Target, an HTH gntR-type domain-containing protein from Eubacteriales: MKADQGNNLSEMVYHYLLDMILSMKIKPGDRIPEARIATQFGISRTPIRDAMKQLANDGILNIYPNRFAEVKM

Starting antibody Fv: VH: EVQLVESGGSVVQPGRALRLSCAASGITFSLYAMYWVRQAPGKGLEWLGYIWGRSGRTYYADSVKGRFTISRDNSKNTLYLQMNSLRIEDTAVYYCAKEDDGGNPLSIRLDVWGQGTTVTVSS VL: QSVLTQPRSVSGSPGQSVTISCTGTSSDVRYMNYVSWYQQHPGKAPKFMIYDVSKRASGVPDRFSGSKSGNTASLIISGLQAEDEADYYCSSLDSSENVVFGGGTQLTVL

Backbone model:
């Protein structure tokens, strides 16, 4: 049985973004650049959006109706 | 010392194709995102696209999407720009540039540039 | 045209200070914390000068500085010298994650 690589990718992106936010490399109010991160890691946008949803559930990001995510103040 | 050297620029007729090269030295090439930027005579800088080192994924400006292809050969430390269906408005100096190792996807930091290679599209 | 607006030209005398502005639309202000500046002398490639609004690239003299207010980034050049005569470009991401350059500003040292 093969592991679901989509779940692993989403967790990798989650921890990448969290580390960037906690280190203040990505600052409150910044919009997350989905396309650049997708090309940086060579992945689709889906695991990135899943990670951003998890970060929003954890109270770290705001997600807006046009699918922008930004770091909470 | 990091150096980038473009080559392959020439005078070509509209509708033709041309491939530019950018040879990199003094770095571990595969670690860096690479960019193509052009400058038409008397005009400003125009970003064309970039390619990530590890993923090899590309992102293009709308003005060249579908006509230009960026690629790299990490074993040869070389970046390429394949230009198809060239138009007179593609006449420019073409630069390659290296992104620094900042690790911040929000920040565009093109710290090393080549000298440029000139493409002239005329009938 | 660019979503980053720069004046076409500015001028100053040796020893004085000049400011070059780079103004984004309100939608682009989200990336204005990450504006970079490039200097370009005639016939040469651009040179990386400032990143993230105010941080100097390696080897850049401290008479070059940067700031931001609202949606306008500024490059400030104090103690103007003849070799500062060049074109200056700001750069950032736009709202679609395209890399954009301002239209360029020609600095003349009189």
């Amino acid at each position: 049985m093969k592991a679901d690589q989509g779940n692993n990718l989403s967790e990798m992106v989650y921890h990448y973004l969290l580390d960037m936010i906690l280190s203040m490399k990505i600052k409150p109010g910044d919009r997350i650049p989905e396309a650049r991160i997708a090309t940086q890691f060579g992945i689709s946008r889906t695991p990135i959006r899943d990670a951003m949803k998890q970060l929003a559930n954890d109270g770290i990001l705001n997600i807006y109706p046009n699918r922008f995510a930004e770091v909470k103040m | 010392e990091v150096q980038l050297v473009e080559s392959g620029g020439s005078v070509v007729q509209p509708g033709r194709a041309l491939r530019l090269s950018c040879a990199a030295s003094g770095i571990t090439f595969s670690l860096y995102a690479m960019y193509w930027v052009r400058q038409a005579p008397g005009k400003g800088l125009e970003w064309l696209g970039y390619i990530w080192g590890r993923s090899g994924r590309t992102y293009y400006a709308d003005s060249v999407k579908g006509r230009f292809t960026i690629s790299r050969d990490n074993s040869k430390n070389t970046l390429y720009l394949q230009m198809n269906s060239l138009r007179i408005e593609d006449t420019a100096v073409y630069y390659c540039a290296k992104e620094d190792d900042g690790g911040n996807p929000l920040s565009i930091r093109l710290d090393v540039w080549g000298q440029g290679t000139t493409v002239t599209v005329s009938s | 045209q660019s979503v980053l607006t720069q004046p076409r030209s500015v001028s100053g005398s040796p020893g004085q200070s000049v400011t070059i502005s780079c103004t984004g639309t309100s939608s682009d202000v989200r990336y204005m914390n990450y504006v970079s500046w490039y200097q370009q002398h005639p016939g040469k490639a651009p040179k990386f000068m400032i990143y993230d609004v105010s941080k100097r690239a390696s080897g850049v003299p401290d008479r070059f500085s940067g700031s931001k207010s609202g949606n306008t980034a500024s490059l400030i050049i104090s103690g103007l010298q003849a070799e500062d005569e060049a074109d200056y470009y700001c750069s950032s991401l736009d709202s679609s994650e395209n890399v954009v350059f301002g239209g360029g500003t020609q600095l003349t040292v009189l």

The site covered the target's Lys25 to Gly42, plus Met20. Target Arg36, on a helix, formed a salt bridge with heavy-chain (HC) Glu99 and a hydrogen bond with HC Tyr35. CDR-H2 lay against target Thr39, while the light chain (LC) met the target loop carrying Asp30 and Arg31.

Binder residues are marked HC or LC, and numbering is sequential along each chain, not by an antibody scheme. However plausible, all structures and binding effects here were computed, not measured.

## Variant 1: HC Tyr50

With tryptophan in place of HC Tyr50, affinity was predicted to decrease. This CDR-H2 tyrosine had only grazed target Arg36 and Thr39, and the variant could not be placed reliably. The larger ring may not have fitted, though such light contacts explained little.

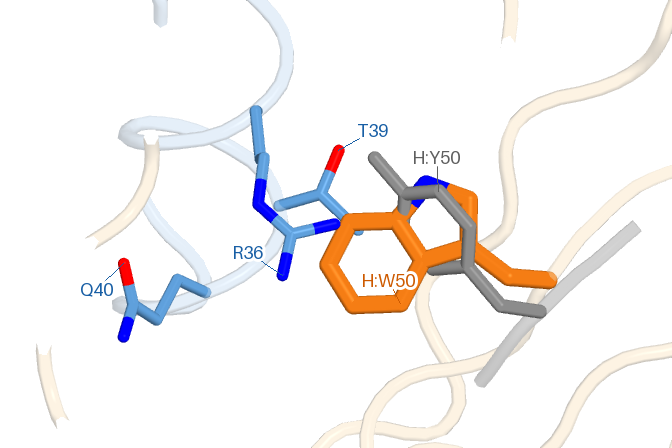
Tryptophan in place of HC Tyr50 near target Arg36, Thr39 and Gln40, with the old side chain gray, the new one orange and target residues blue. Throughout, dashed lines are the polar contacts of just the one model drawn; some don't hold up in repeat predictions, and the text doesn't count them.

## Variant 2: LC Arg30 and Ser95

Lysine in place of LC Arg30 plus threonine in place of LC Ser95, versus the parent (the best design so far): the variant was predicted to bind tighter. In CDR-L1, lysine rested against target Arg31 as arginine had, still pairing two positive charges. In CDR-L3, threonine brushed that same residue as lightly as serine. These contacts did not explain the gain, and neither substitution could be credited alone. Both were carried forward.

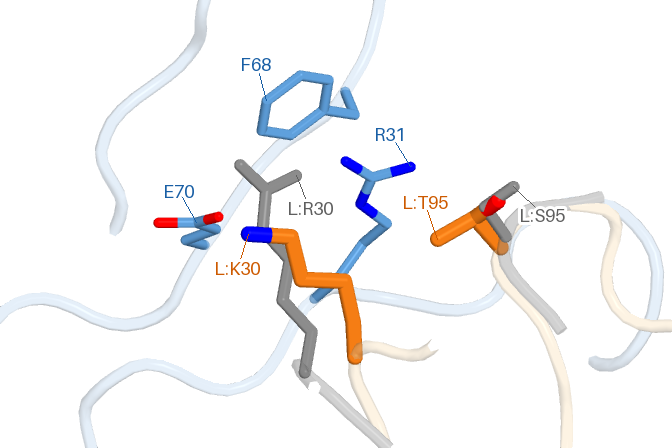
Lysine in place of LC Arg30 and threonine in place of LC Ser95, near target Arg31, Phe68 and Glu70.

## Variant 3: LC Tyr34

Arginine in place of LC Tyr34 was compared with the new parent, and its predicted binding was far worse. The CDR-L1 tyrosine had lain against target Asp30, hydrogen-bonding to it and to the backbone of target Lys25 and Lys27. No dependable complex emerged with arginine. Although its charge might seem to suit aspartate, a flexible chain probably could not replace a hydroxyl held on a rigid ring.

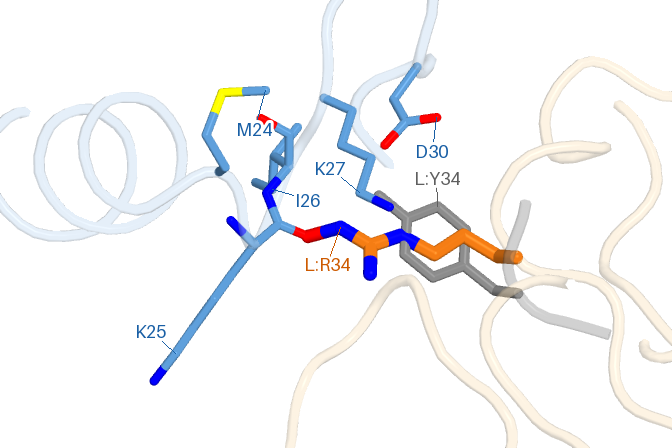
Arginine in place of LC Tyr34, near target Lys25, Lys27 and Asp30.

## Variant 4: HC Glu99

With arginine in place of HC Glu99, affinity was expected to fall. The salt bridge from CDR-H3 to target Arg36 disappeared, the new arginine found no lasting partner, and the antibody sat differently. Reversing the charge likely turned attraction into repulsion.

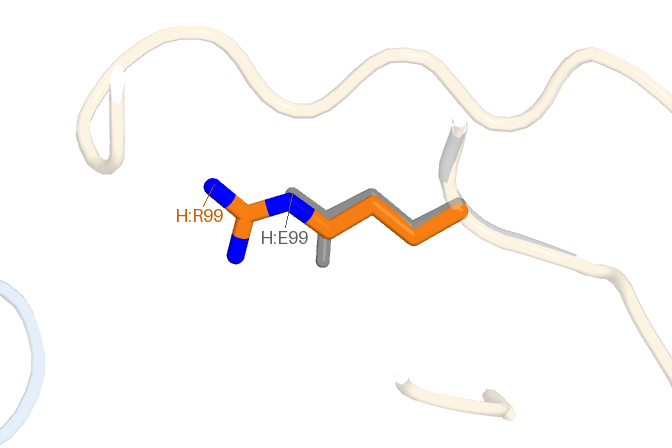
Arginine in place of HC Glu99, with the parent laid onto the new pose.

## Variant 5: HC Tyr50

Phenylalanine in place of HC Tyr50, versus the parent: far weaker predicted binding. In this parent, the tyrosine both pressed against target Arg36 and hydrogen-bonded to it. Phenylalanine removed only the hydroxyl, yet left the binding mode uncertain, suggesting that this oxygen helped hold the target's arginine.

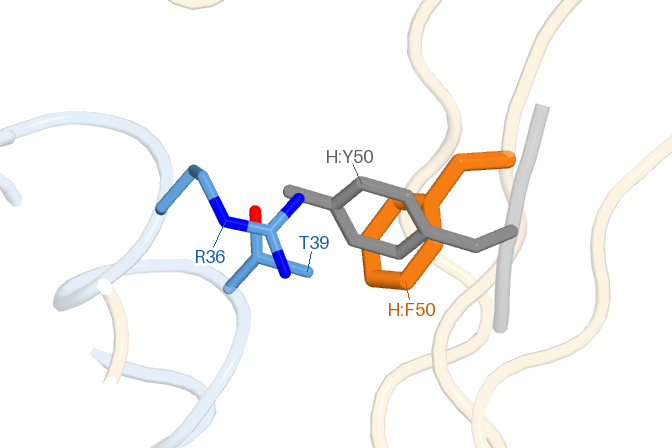
Phenylalanine in place of HC Tyr50, near target Arg36 and Thr39.

## Variant 6: LC Asn33

Leucine in place of LC Asn33 was set against the parent, and its computed binding was much worse. The CDR-L1 asparagine had hydrogen-bonded to target Asp30. The variant gave no trustworthy structure, but leucine's side chain cannot make that bond and was presumably a poor neighbour for a carboxylate.

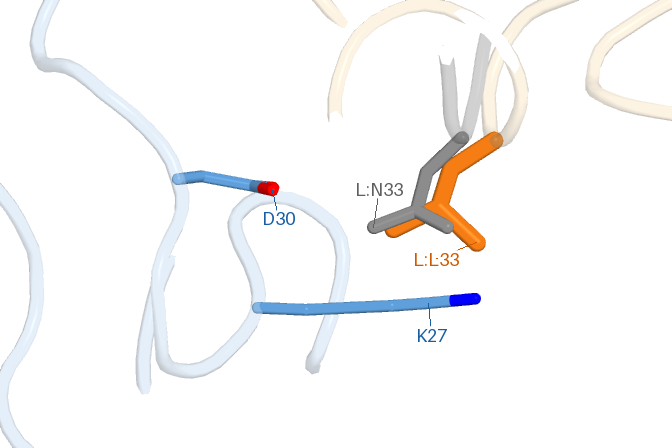
Leucine in place of LC Asn33, near target Lys27 and Asp30.

## Variant 7: HC Trp52

With tyrosine in place of HC Trp52, affinity was predicted to stay about the same. The CDR-H2 tryptophan had covered target Arg36, Thr39 and Gln40 and hydrogen-bonded to the threonine. Tyrosine kept only the packing on target Thr39 and Gln40, while HC Tyr50 gained contact with that threonine, perhaps compensating. The parent was retained.

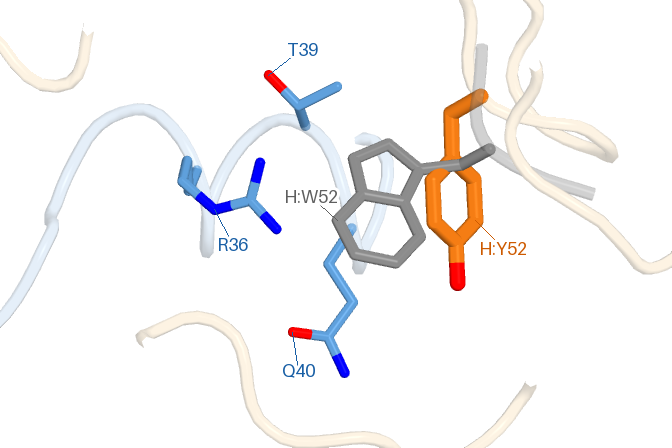
Tyrosine in place of HC Trp52, near target Arg36, Thr39 and Gln40.

## Variant 8: LC Lys30

Serine in place of LC Lys30, versus the parent: tighter binding was predicted. Lysine had held a positive charge against target Arg31, whereas the small, neutral serine hardly reached it. Elsewhere, HC Asn104 gained packing on target Lys25, HC Pro105 lost contact with target Ile37, and LC Tyr31 lost its hydrogen bond to the target Arg31 backbone. Relief of repulsion plausibly outweighed those losses. This variant became the parent.

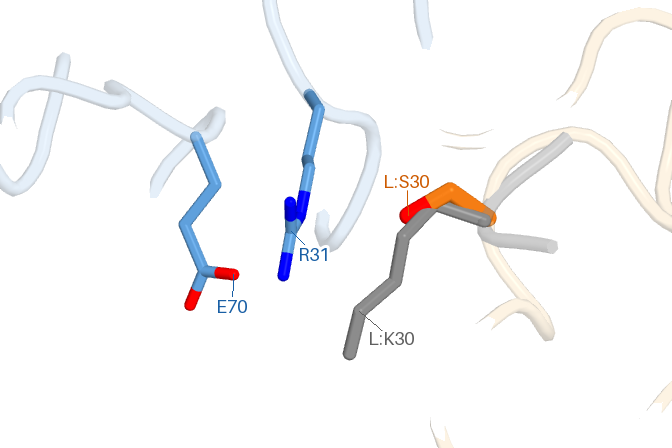
Serine in place of LC Lys30, near target Arg31 and Glu70.

## Variant 9: HC Tyr50

Serine in place of HC Tyr50 was assessed against that parent, and its modelled binding was far worse. The tyrosine had leaned on target Arg36, and with serine no convincing arrangement was found. Taken with the tryptophan and phenylalanine results, this suggested that the position needed both tyrosine's ring and its hydroxyl.

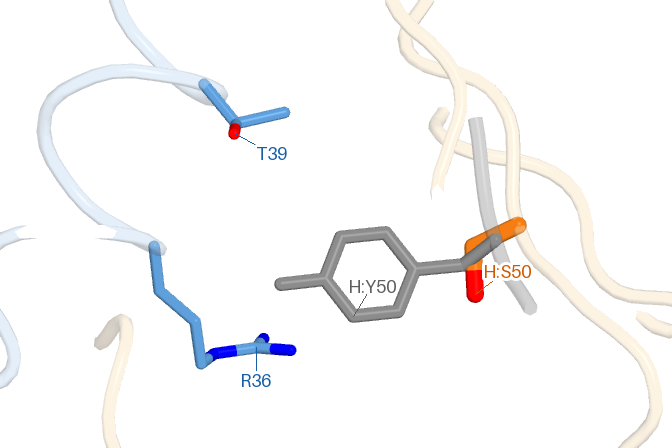
Serine in place of HC Tyr50, near target Arg36 and Thr39.

## Variant 10: HC Leu106 and LC Leu93

With phenylalanine in place of HC Leu106 and isoleucine in place of LC Leu93, affinity was predicted to drop sharply. The CDR-H3 leucine had nestled against target Ile26, Asp30 and Pro33, and the CDR-L3 leucine against target Arg36. The variant's placement was unreliable. Both substitutions stayed hydrophobic, so shape was the likelier problem, at either position or both.

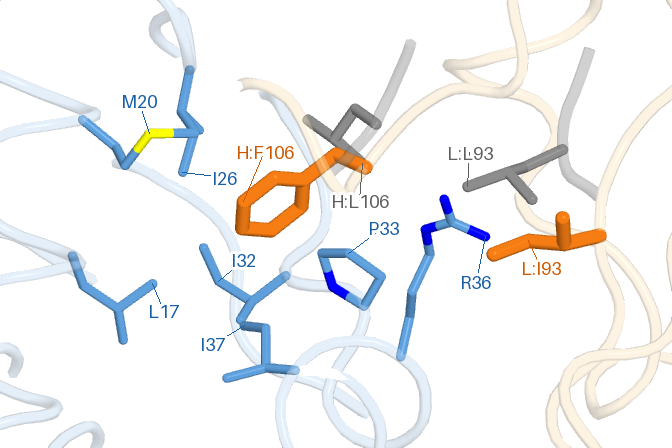
Phenylalanine in place of HC Leu106 and isoleucine in place of LC Leu93, near target Ile26, Pro33 and Arg36.

## Variant 11: HC Asn104 and LC Tyr34

Glutamate in place of HC Asn104 plus arginine in place of LC Tyr34, versus the parent: much weaker predicted binding. The CDR-H3 asparagine had touched target Met20 and Lys25. Both original residues had hydrogen-bonded to that lysine's backbone, and the tyrosine also to target Asp30. No clear binding mode remained. Since the arginine had already been very costly alone, this said little about glutamate.

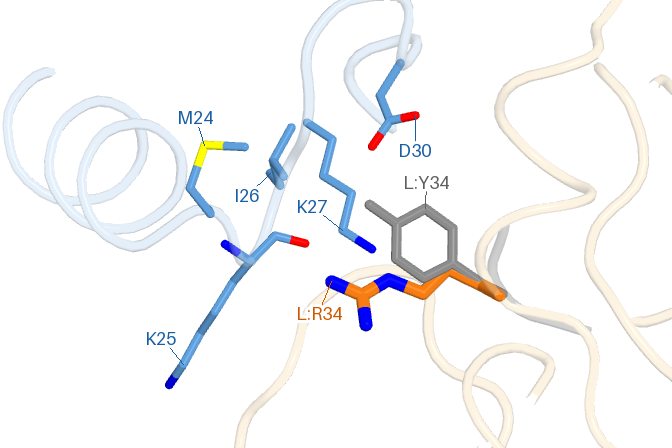
Arginine in place of LC Tyr34 near target Lys25, Lys27 and Asp30, with the variant laid onto the parent's pose.

## Variant 12: HC Arg57

Aspartate in place of HC Arg57 was compared with the parent, and its computed binding was far worse. The CDR-H2 arginine had stretched across target Thr39 and Gly42 and hydrogen-bonded to the glycine's backbone. Aspartate kept only the threonine contact, probably because it was too short and lacked a side-chain donor.

Elsewhere, HC Trp52 lost its packing on target Arg36 and its hydrogen bond to target Thr39, and HC Asn104 lost its packing on target Lys25. A new backbone hydrogen bond from HC Gly103 to target Tyr16, and renewed contact between HC Pro105 and target Ile37, apparently did not compensate.

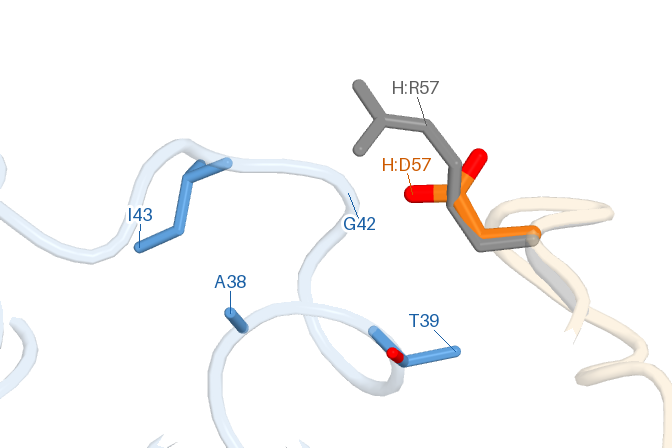
Aspartate in place of HC Arg57, near target Thr39 and Gly42.

## Variant 13: LC Tyr34 and Glu97

With lysine in place of LC Tyr34 and isoleucine in place of LC Glu97, affinity was expected to fall steeply. The CDR-L3 glutamate had hydrogen-bonded to the backbone of target Glu34, Ala35 and Arg36, at the start of a helix, where exposed amides suit a carboxylate. The tyrosine had held target Lys25 and Asp30.

In the variant the antibody shifted, with lysine bonding to the target Gln40 backbone and isoleucine lying on target Leu9 and Met12. Losing either anchor could have caused the move.

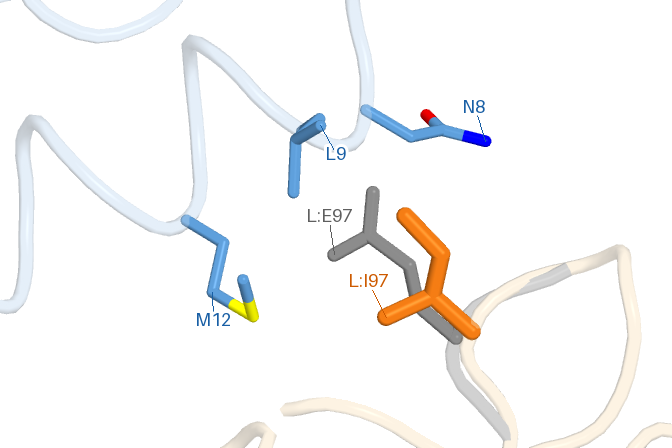
Isoleucine in place of LC Glu97 near target Leu9 and Met12, with the parent laid onto the new pose.

## Variant 14: HC Ile108

Phenylalanine in place of HC Ile108, versus the parent: far weaker binding was predicted. This CDR-H3 isoleucine had only skimmed target Arg36, so lost contacts did not explain the result, and the variant could not be positioned with confidence. The ring may have crowded neighbouring binder residues.

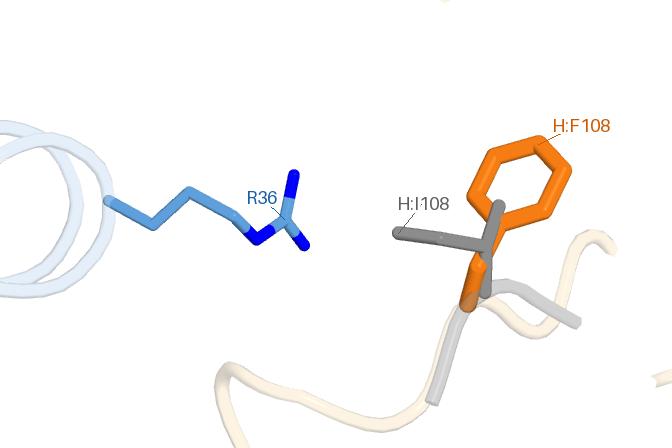
Phenylalanine in place of HC Ile108, near target Arg36.

## Variant 15: HC Pro105 and LC Tyr31

Tryptophan in place of HC Pro105, together with aspartate in place of LC Tyr31, was weighed against the parent. Its predicted binding was much worse. The proline had sat against target Pro33, its backbone hydrogen-bonding to target Arg36, while the CDR-L1 tyrosine had rested on target Arg31. No credible complex resulted. Tryptophan may have distorted CDR-H3, or aspartate may have sacrificed useful packing, but the effects could not be separated.

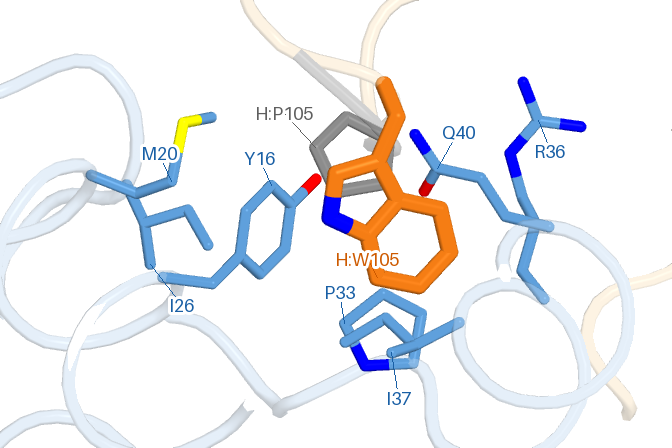
Tryptophan in place of HC Pro105 near target Pro33, Arg36 and Ile37, with the variant laid onto the parent's pose.

## Variant 16: LC Thr95

With asparagine in place of LC Thr95, affinity was predicted to increase. Threonine had scarcely met target Arg31, whereas asparagine settled against it. LC Tyr31 regained its hydrogen bond to that residue's backbone, and HC Pro105 traded contact with target Pro33 for Ile37. The longer, neutral amide probably reached the arginine without adding repulsion. This substitution was kept.

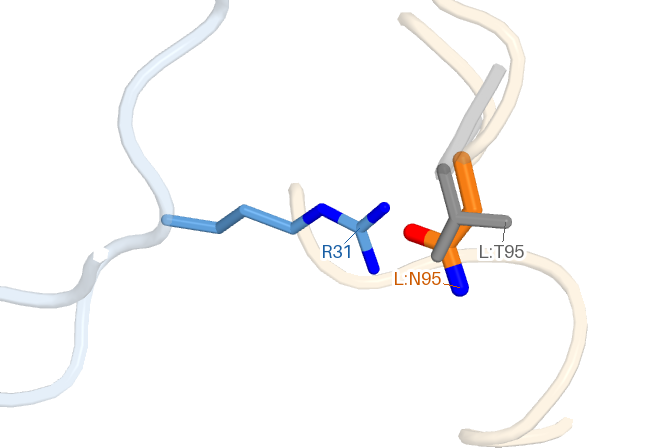
Asparagine in place of LC Thr95, near target Arg31.

## The resulting design

Variant 16 was the best overall, with a confidently modelled interface and far better predicted binding than the start. It differed only by serine in place of LC Arg30 and asparagine in place of LC Ser95, both now lying against target Arg31.

Final sequence: VH: EVQLVESGGSVVQPGRALRLSCAASGITFSLYAMYWVRQAPGKGLEWLGYIWGRSGRTYYADSVKGRFTISRDNSKNTLYLQMNSLRIEDTAVYYCAKEDDGGNPLSIRLDVWGQGTTVTVSS VL: QSVLTQPRSVSGSPGQSVTISCTGTSSDVSYMNYVSWYQQHPGKAPKFMIYDVSKRASGVPDRFSGSKSGNTASLIISGLQAEDEADYYCSSLDNSENVVFGGGTQLTVL

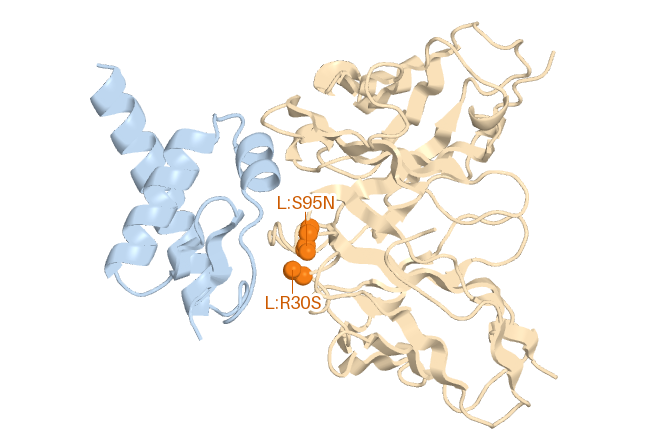
The whole final complex, with the target pale blue, the binder pale orange and the side chains that differ from the start as orange spheres.

## What this target wanted

Around target Arg36, the predictions favored an acid at HC 99 and tyrosine at HC 50. Along target Thr39 to Gly42, they favored tryptophan or tyrosine at HC 52 and a long hydrogen-bond donor, arginine, at HC 57. Target Asp30 was best served by LC Asn33 and LC Tyr34, and target Arg31 by neutral, polar residues at LC 30 and LC 95. LC Glu97 at the helix start and the close-fitting HC Asn104, Pro105 and Leu106 also looked worth keeping, though none was changed alone.

The predictions argued against positive charge facing either target arginine or replacing LC Tyr34, against removing the hydrogen-bonding groups facing target Asp30, and against bulkier side chains at HC 50 and HC 108.